The target is a pantoate--beta-alanine ligase-like protein from Mesangiospermae, or possibly one domain of it.

Target sequence: MSLPINKSLSIAKFAVQTGQVSCKELINSVMQEISESGGKIDYAEIEDQESLEAVEEIKKPIVFCIAAWFGKVRLIDDIEISV

Starting nanobody (VHH), numbered sequentially along the chain like the target: EVQLQASGGGLVQAGGSLRLSCAASGRTSSIDIVAWFRQAPGKEREFVTAILTFSDGPSYTDSVKGRFTISRDNAKNTVYLEMNSLKPEDTAVYYCATMRVNSNFNALSESSYNYWGQGTQVTVSS

In silico complex, binder last:
């Protein structure tokens, strides 16, 4: 069984692999998927994999981190995405 | 436990169009990504494009140079590749392949795909 967060991060990974470069659009897509699954976003952030600083465009490997509430349970996950 | 049937290939003149189909049967609920690969004579098989089956997700180009469009019909468990403005260099056997995503998938890599169709020949004459 895939958790909604894992599924949303897989969507993001696929988008980057197939050419998406906008961090804003990627974050919005993941947030929408989680909301449709009944979650409430706590945070959703994309950072450069080495520096861990925020980025606006995906040009180097990133880490996508997300936390969301499903009722009173807070779930956290991340995924590393190479370009 | 997943079977894929690629069809729709044929001979077409340069500038023409074809629509390929990849019909899936068996345990289709395990299919997360469907991709098209192609292999021209004497070359290695290369990624063409892919689509998610479970999301209308972020907009991304699924065609090289804007000539190919991928789409899906989940009710029919079928993915399509619409190829326009075909060129002789598009001549190849086109394969569809599917995977169930895991933490290490790479949509561009043949090794991530679990099930493969037999392929359909596309020949573009000048």
């Amino acid at each position: 069984m895939s958790l909604p967060i894992n599924k949303s991060l897989s969507i993001a990974k696929f988008a980057v692999q197939t050419g998406q470069v906008s961090c804003k659009e990627l974050i919005n897509s993941v947030m929408q998927e989680i909301s449709e699954s009944g979650g409430k976003i706590d945070y959703a952030e994309i950072e450069d994999q080495e520096s861990l600083e925020a980025v606006e465009e995906i040009k180097k490997p990133i880490v996508f981190c997300i936390a969301a509430w499903f009722g009173k349970v807070r779930l956290i996950d991340d995924i590393e995405i190479s370009v | 436990e997943v079977q894929l049937q690629a069809s729709g290939g044929g001979l077409v003149q340069a500038g023409g169009s074809l629509r390929l189909s990849c019909a899936a049967s068996g345990r289709t609920s395990s299919i997360d990504i469907v991709a098209w690969f192609r292999q021209a004579p004497g070359k290695e098989r290369e990624f063409v494009t892919a689509i998610l089956t479970f999301s209308d997700g972020p907009s991304y180009t699924d065609s090289v140079k804007g000539r190919f469009t991928i789409s899906r019909d989940n009710a029919k468990n079928t993915v399509y590749l619409e190829m326009n403005s075909l060129k002789p260099e598009d001549t190849a056997v086109y394969y569809c392949a599917t995977m169930r995503v895991n933490s290490n998938f790479n949509a561009l890599s043949e090794s991530s795909y679990n099930y493969w169709g037999q392929g359909t020949q596309v020949t573009v004459s000048s």

All structures and effects on binding described here are computed, not measured.

Round 1 changes the binder's CDR2 from L to I at position 52 and from F to L at position 54. With these edits, the binder is predicted to bind more tightly. I52 rests against target I11 and F14, as L52 did. L54 keeps the phenylalanine's contacts with target K7 and I11 and adds a backbone hydrogen bond to K7. A smaller hydrophobic residue may let the loop settle closer, although neither edit is tested alone. This variant becomes the incumbent.

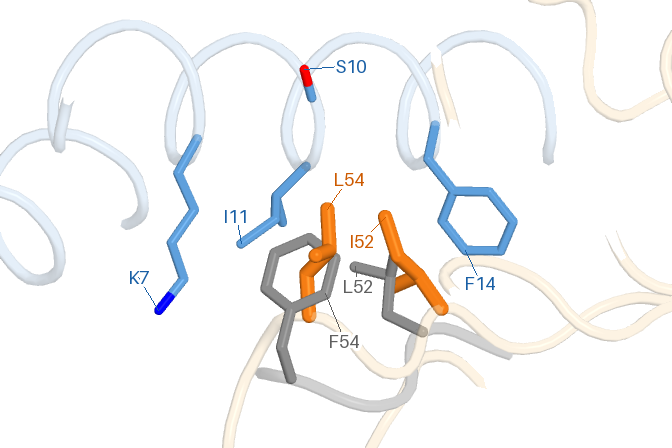
F to L at position 54 and L to I at position 52, near target K7, I11 and F14, with old side chains gray, new ones orange and target residues blue. These views use one predicted model apiece and draw its polar contacts as dashes; the text follows the consensus of the predictions, so the two can differ.

Round 2 edits CDR3, with N to D at position 102 and L to F at position 108. The pair is predicted to be strongly detrimental to binding. In the incumbent, N102 makes no lasting contact and L108 only grazes target Q17. The variant cannot be placed reliably on the target, and such sparse contacts do not explain why. Both edits are dropped.

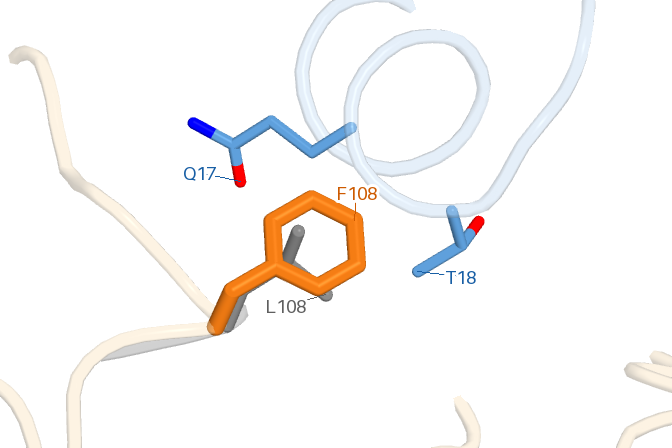
L to F at position 108, near target Q17 and T18, with the variant superposed on the incumbent's pose.

Round 3 introduces F to E at position 105 and N to K at position 106, both in CDR3. These edits greatly hurt predicted binding. Binder F105 lies along a target helix, touching S10, K13, F14 and Q17, with backbone hydrogen bonds to K13 and Q17, whereas N106 just brushes Q17. No dependable binding mode emerges for the variant. Trading a broad ring for a carboxylate probably costs hydrophobic contact, though the lysine may also contribute. Neither edit is kept.

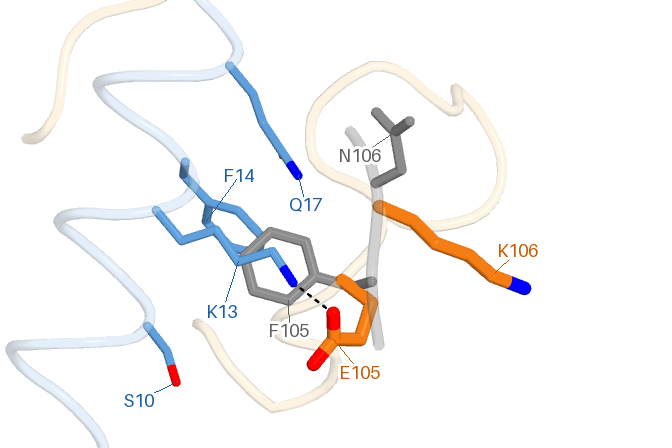
F to E at position 105 and N to K at position 106, near target S10, K13, F14 and Q17.

Round 4 tries F to L at position 105 and N to D at position 106. According to the prediction, this variant binds far worse than the incumbent, and it is discarded. Its placement is again uncertain. Leucine is hydrophobic but lacks the flat face that F105 presents to the target helix, so shape may matter here, unless the new charge at 106 is responsible.

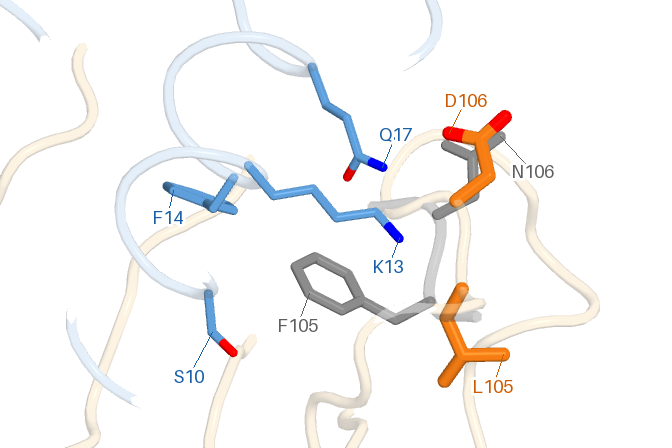
F to L at position 105 and N to D at position 106, superposed on the incumbent's pose near target S10, K13, F14 and Q17.

Round 5 combines A to I at position 50, in CDR2, with F to Y at position 105. With these edits, the modelled binder holds the target much less tightly. Binder A50 and F105 both touch target F14, and enlarging both leaves no credible pose. Tyrosine preserves the ring, while isoleucine adds considerable branched bulk, so crowding at position 50 is a plausible cause. The incumbent stands.

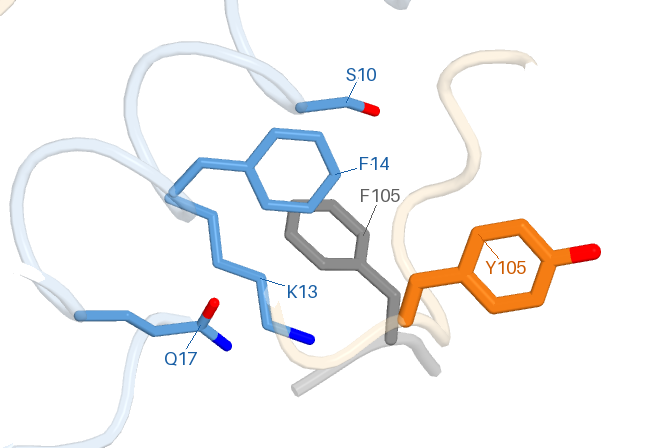
F to Y at position 105, near target S10, K13, F14 and Q17.

Round 6 makes I to S at position 52 and A to L at position 107, in CDR3. Applied to this binder, the edits are predicted to be highly detrimental. Binder I52 covers target I11 and F14, while A107 sits against F14 and Q17 and hydrogen-bonds to Q17 through its backbone. The variant's position is unresolved. Serine removes nonpolar surface, and leucine may be too large where the backbone approaches so closely. Either could account for the loss, and both are dropped.

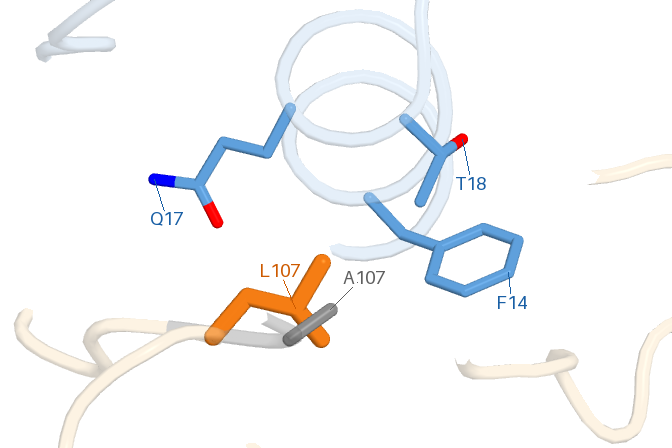
A to L at position 107, near target F14, Q17 and T18.

Round 7 tests F to T at position 105 alone. It severely hurts predicted binding, yields no trustworthy complex and is rejected. This single edit isolates the importance of position 105. A short, polar threonine presumably cannot span the target surface from S10 to Q17 as the ring does.

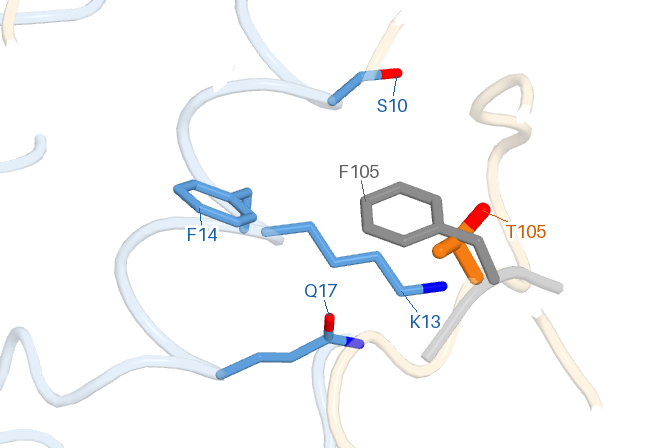
F to T at position 105, superposed on the incumbent's pose near target S10, K13, F14 and Q17.

Round 8 introduces G to L at position 57, in CDR2. According to the prediction, the variant binds better than the incumbent. The glycine had no persistent contact, whereas leucine reaches a second helical stretch of the target at E25, L26 and S29, and the pose shifts. Binder D32 gains a salt bridge to target K7 and contact with I11, and framework F47 meets target T18. In exchange, binder I52 leaves F14, and L54 loses I11 and its hydrogen bond to K7. The new hydrophobic foothold and charge pair appear to outweigh these losses, and the edit is carried forward.

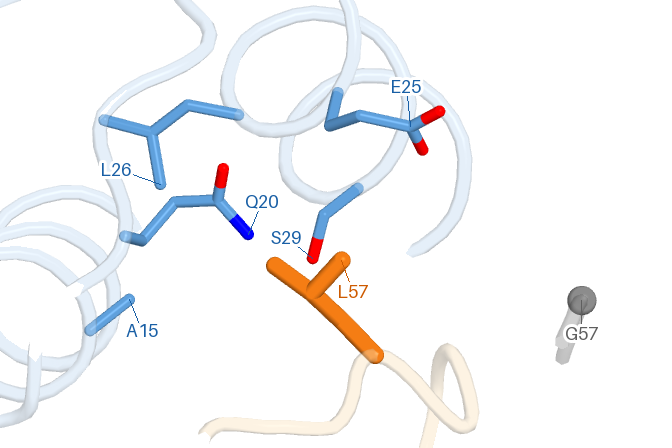
G to L at position 57, near target Q20, E25, L26 and S29, with the old binder superposed on the new pose.

Round 9 makes I to R at position 52 and S to Y at position 59, both in CDR2. With these edits, the binder is expected to bind much less tightly. In the incumbent, I52 touches target I11, and S59 lies against target T18 and hydrogen-bonds to it. The variant has no well-defined pose. Arginine brings charge to a nonpolar contact and tyrosine brings bulk to a close polar one, so either may be at fault. Neither is retained.

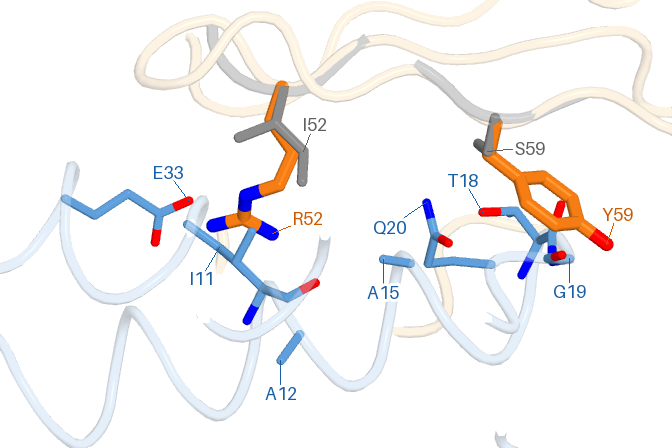
I to R at position 52 and S to Y at position 59, superposed on the incumbent's pose near target I11, A15, T18 and Q20.

Round 10 pairs S to E at position 55, in CDR2, with S to T at position 59. The pair is predicted to be very detrimental to binding. Binder S55 touches and hydrogen-bonds to target S29, whereas E55 lies against target I11 and near the like-charged E33. T59 still hydrogen-bonds to target T18, adding a bond to its backbone and contact with F14. The pose shifts, bringing binder I52 and L57 onto F14 and L54 onto K7, but breaking the D32 contacts with K7 and I11 and the F47 contact with T18. Repulsion at position 55 is a likely contributor, though it is not isolated. The incumbent is unchanged.

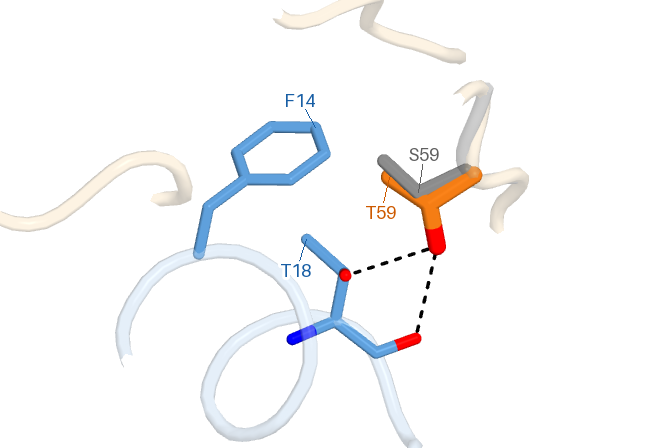
S to T at position 59, near target F14 and T18, with the old binder superposed on the new pose.

Round 11 restores the starting residue with I to L at position 52. This sharply hurts predicted binding. Leucine adds target F14 to the existing I11 contact, binder L57 also reaches F14, L54 touches target K7, and S103 forms a backbone hydrogen bond to target K13. However, binder D32 loses I11, and the hydrogen bonds from binder L54 to target Q32 and from S55 to target S29 disappear. In this background, the isomer seems to loosen the loop's hold on the second helix. Isoleucine stays.

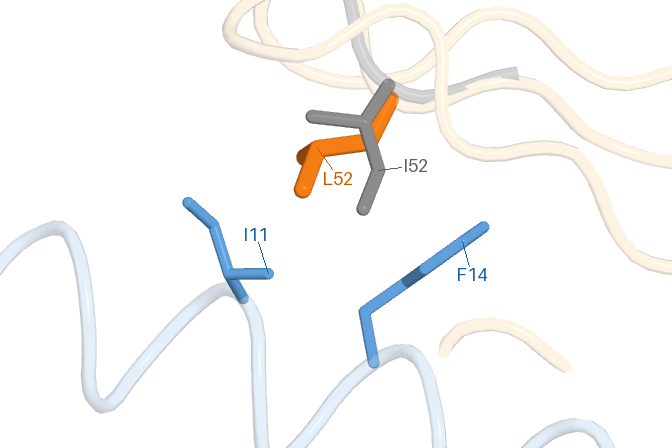
I to L at position 52, near target I11 and F14, with the old binder superposed on the new pose.

Round 12 makes I to V at position 33, in CDR1. According to the prediction, the variant outperforms the incumbent, which it replaces. Valine touches target F14 just as isoleucine did, and binder L57 gains contact with target Q20. Removing a methylene group may let the binder seat more comfortably around F14, although the contacts change little.

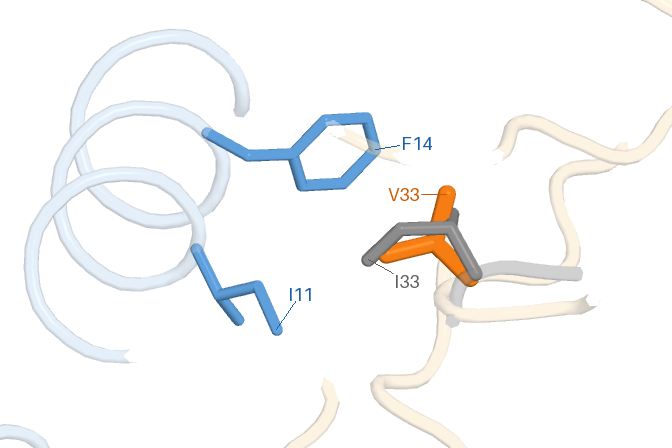
I to V at position 33, near target I11 and F14.

Round 13 combines S to M at position 55 with F to W at position 105. With these edits, computed binding is much weaker, and no reliable pose is found. Methionine lacks the hydroxyl that suits S55 to target S29, and tryptophan may overfill the site that F105 occupies among target S10, K13, F14 and Q17. The effects cannot be separated, and both edits are dropped.

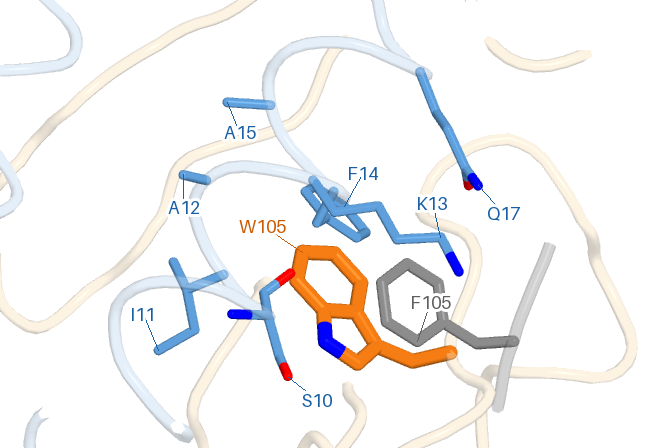
F to W at position 105, superposed on the incumbent's pose near target S10, K13, F14 and Q17.

Round 14 introduces S to D at position 109, in CDR3. The edit is predicted to be essentially neutral. Neither residue makes sustained contact with the target, so the added charge probably has nothing there to attract or repel. It is not adopted.

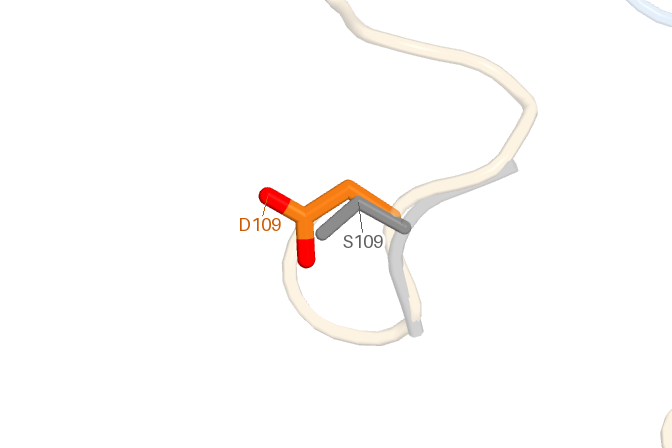
S to D at position 109, with no target residue close enough to be drawn.

Round 15 pairs F to Y at position 105 with A to G at position 107. Together they leave predicted binding about the same. Tyrosine keeps its contacts with target F14 and Q17 and exchanges packing against S10 and K13 for hydrogen bonds to the backbone of S10 and F14. Glycine loses alanine's packing against F14 and Q17 but retains the backbone hydrogen bond to Q17, and binder S59 gains target G19. Tyrosine can therefore be accommodated, which casts suspicion on I50 in round 5, although glycine may be making room for it here. The incumbent remains.

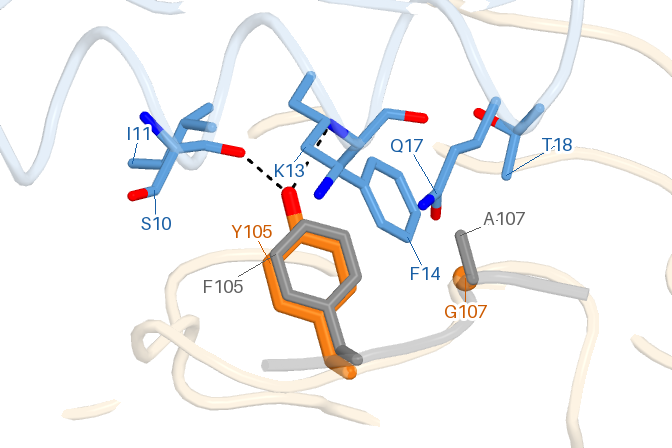
F to Y at position 105 and A to G at position 107, near target S10, K13, F14 and Q17.

Round 16 makes T to W at position 53, in CDR2, and N to Y at position 102. According to the prediction, this variant binds better than the incumbent. Position 53 has no stable target contact before or after, and position 102 only skims target S10 in both cases. The contacts do not explain the gain, which might reflect an effect on loop conformation. Both edits are carried forward.

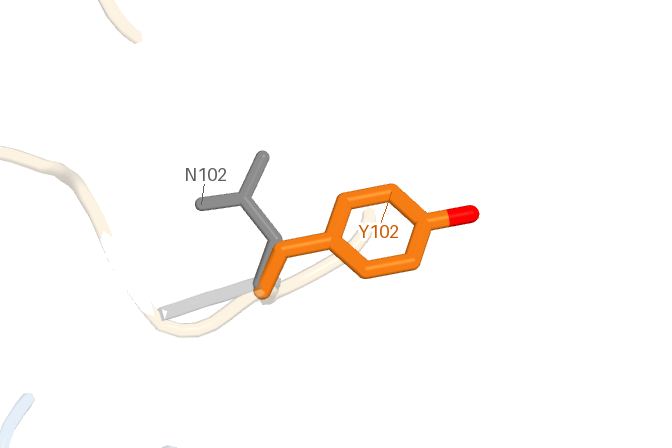
N to Y at position 102, with no target residue close enough to be drawn.

Round 17 tests S to R at position 55. With this edit, the binder is predicted to bind far less tightly. Arginine hydrogen-bonds to the backbone of target S29, lies against S29, Q32 and E33, and forms salt bridges with E33 and E36, while binder I52 regains target F14. Yet binder L54 loses its hydrogen bond to target Q32 and its contact with E33, and binder D32 loses target I11. As the glutamate and methionine variants also fared badly, a long side chain here may displace its neighbours whatever its charge. Serine stays.

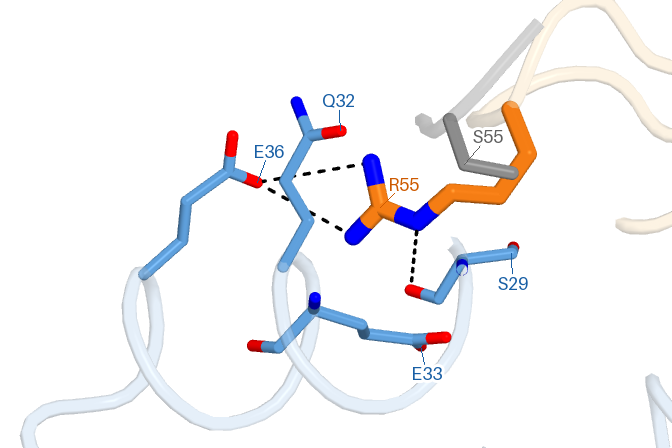
S to R at position 55, near target S29, Q32, E33 and E36.

Round 18 swaps isomers, with I to L at position 52 and L to I at position 54. The pair is predicted to be roughly neutral and is not kept. L52 again adds target F14 to I11. I54 preserves the backbone hydrogen bond to target Q32 and the contact with E33, and extends to E36. Unlike in round 11, the hold on the second helix survives, suggesting that the cost of L52 depends on I54 or on the edits adopted since.

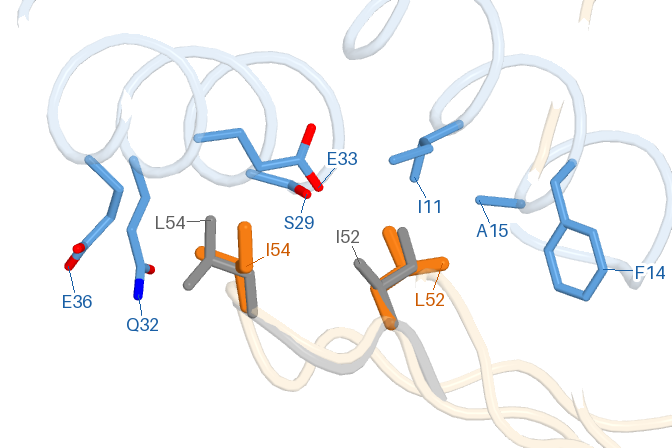
I to L at position 52 and L to I at position 54, near target I11, F14, Q32, E33 and E36.

Round 19 combines S to A at position 59 with V to Q at position 101, in CDR3. These edits badly hurt predicted binding, leave the pose undetermined and are discarded. Alanine removes the hydroxyl available to target T18. Binder V101 rests on target S10 and I11 and makes a backbone hydrogen bond to K7, an arrangement that a longer, polar glutamine may disturb. Neither edit can be singled out.

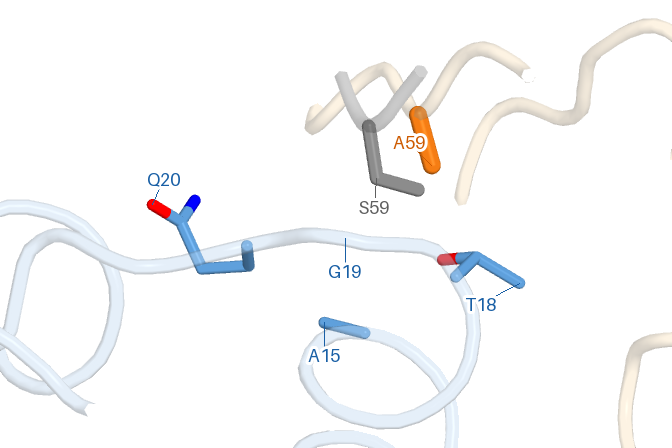
S to A at position 59, near target A15, T18, G19 and Q20.

The best design is the incumbent from round 16, with V33, I52, W53, L54, L57 and Y102. It is predicted to bind far better than the starting nanobody, and its modelled interface is well defined.

Final sequence: EVQLQASGGGLVQAGGSLRLSCAASGRTSSIDVVAWFRQAPGKEREFVTAIIWLSDLPSYTDSVKGRFTISRDNAKNTVYLEMNSLKPEDTAVYYCATMRVYSNFNALSESSYNYWGQGTQVTVSS

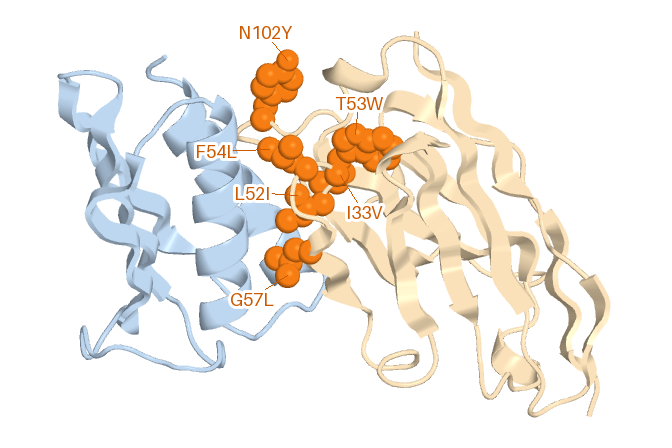
The final complex, with the target pale blue, the binder pale orange and side chains that differ from the start as orange spheres.

The predictions favor a binder that surrounds target F14 with closely fitted, largely nonpolar side chains, supplied here by V33, A50, M99, F105, A107 and Y113. Position 105 prefers a six-membered aromatic ring, with tyrosine tolerated alongside G107, while positions 50 and 107 seem best kept small. Target I11 favors aliphatic partners at binder positions 52 and 101, and target K7 is paired with the acidic binder D32. At the end of that helix, target Q17 and T18 take backbone hydrogen bonds from binder A107 and Y60, and T18 also suits a small hydroxyl-bearing residue at position 59.

On the second helix, the predictions favor leucine at binder position 57, against target E25, L26 and S29, a small serine at 55 to hydrogen-bond with S29, and an aliphatic residue at 54 with its backbone bonded to target Q32. Binder W53 and Y102 are favored as a pair, for reasons the contacts do not reveal. The predictions argue against non-aromatic residues at 105 and long side chains at 55 and, less certainly because these edits came in pairs, against polar residues at 52 and added bulk around target F14. New contacts, even salt bridges, are not expected to help when they loosen the hold on either helix.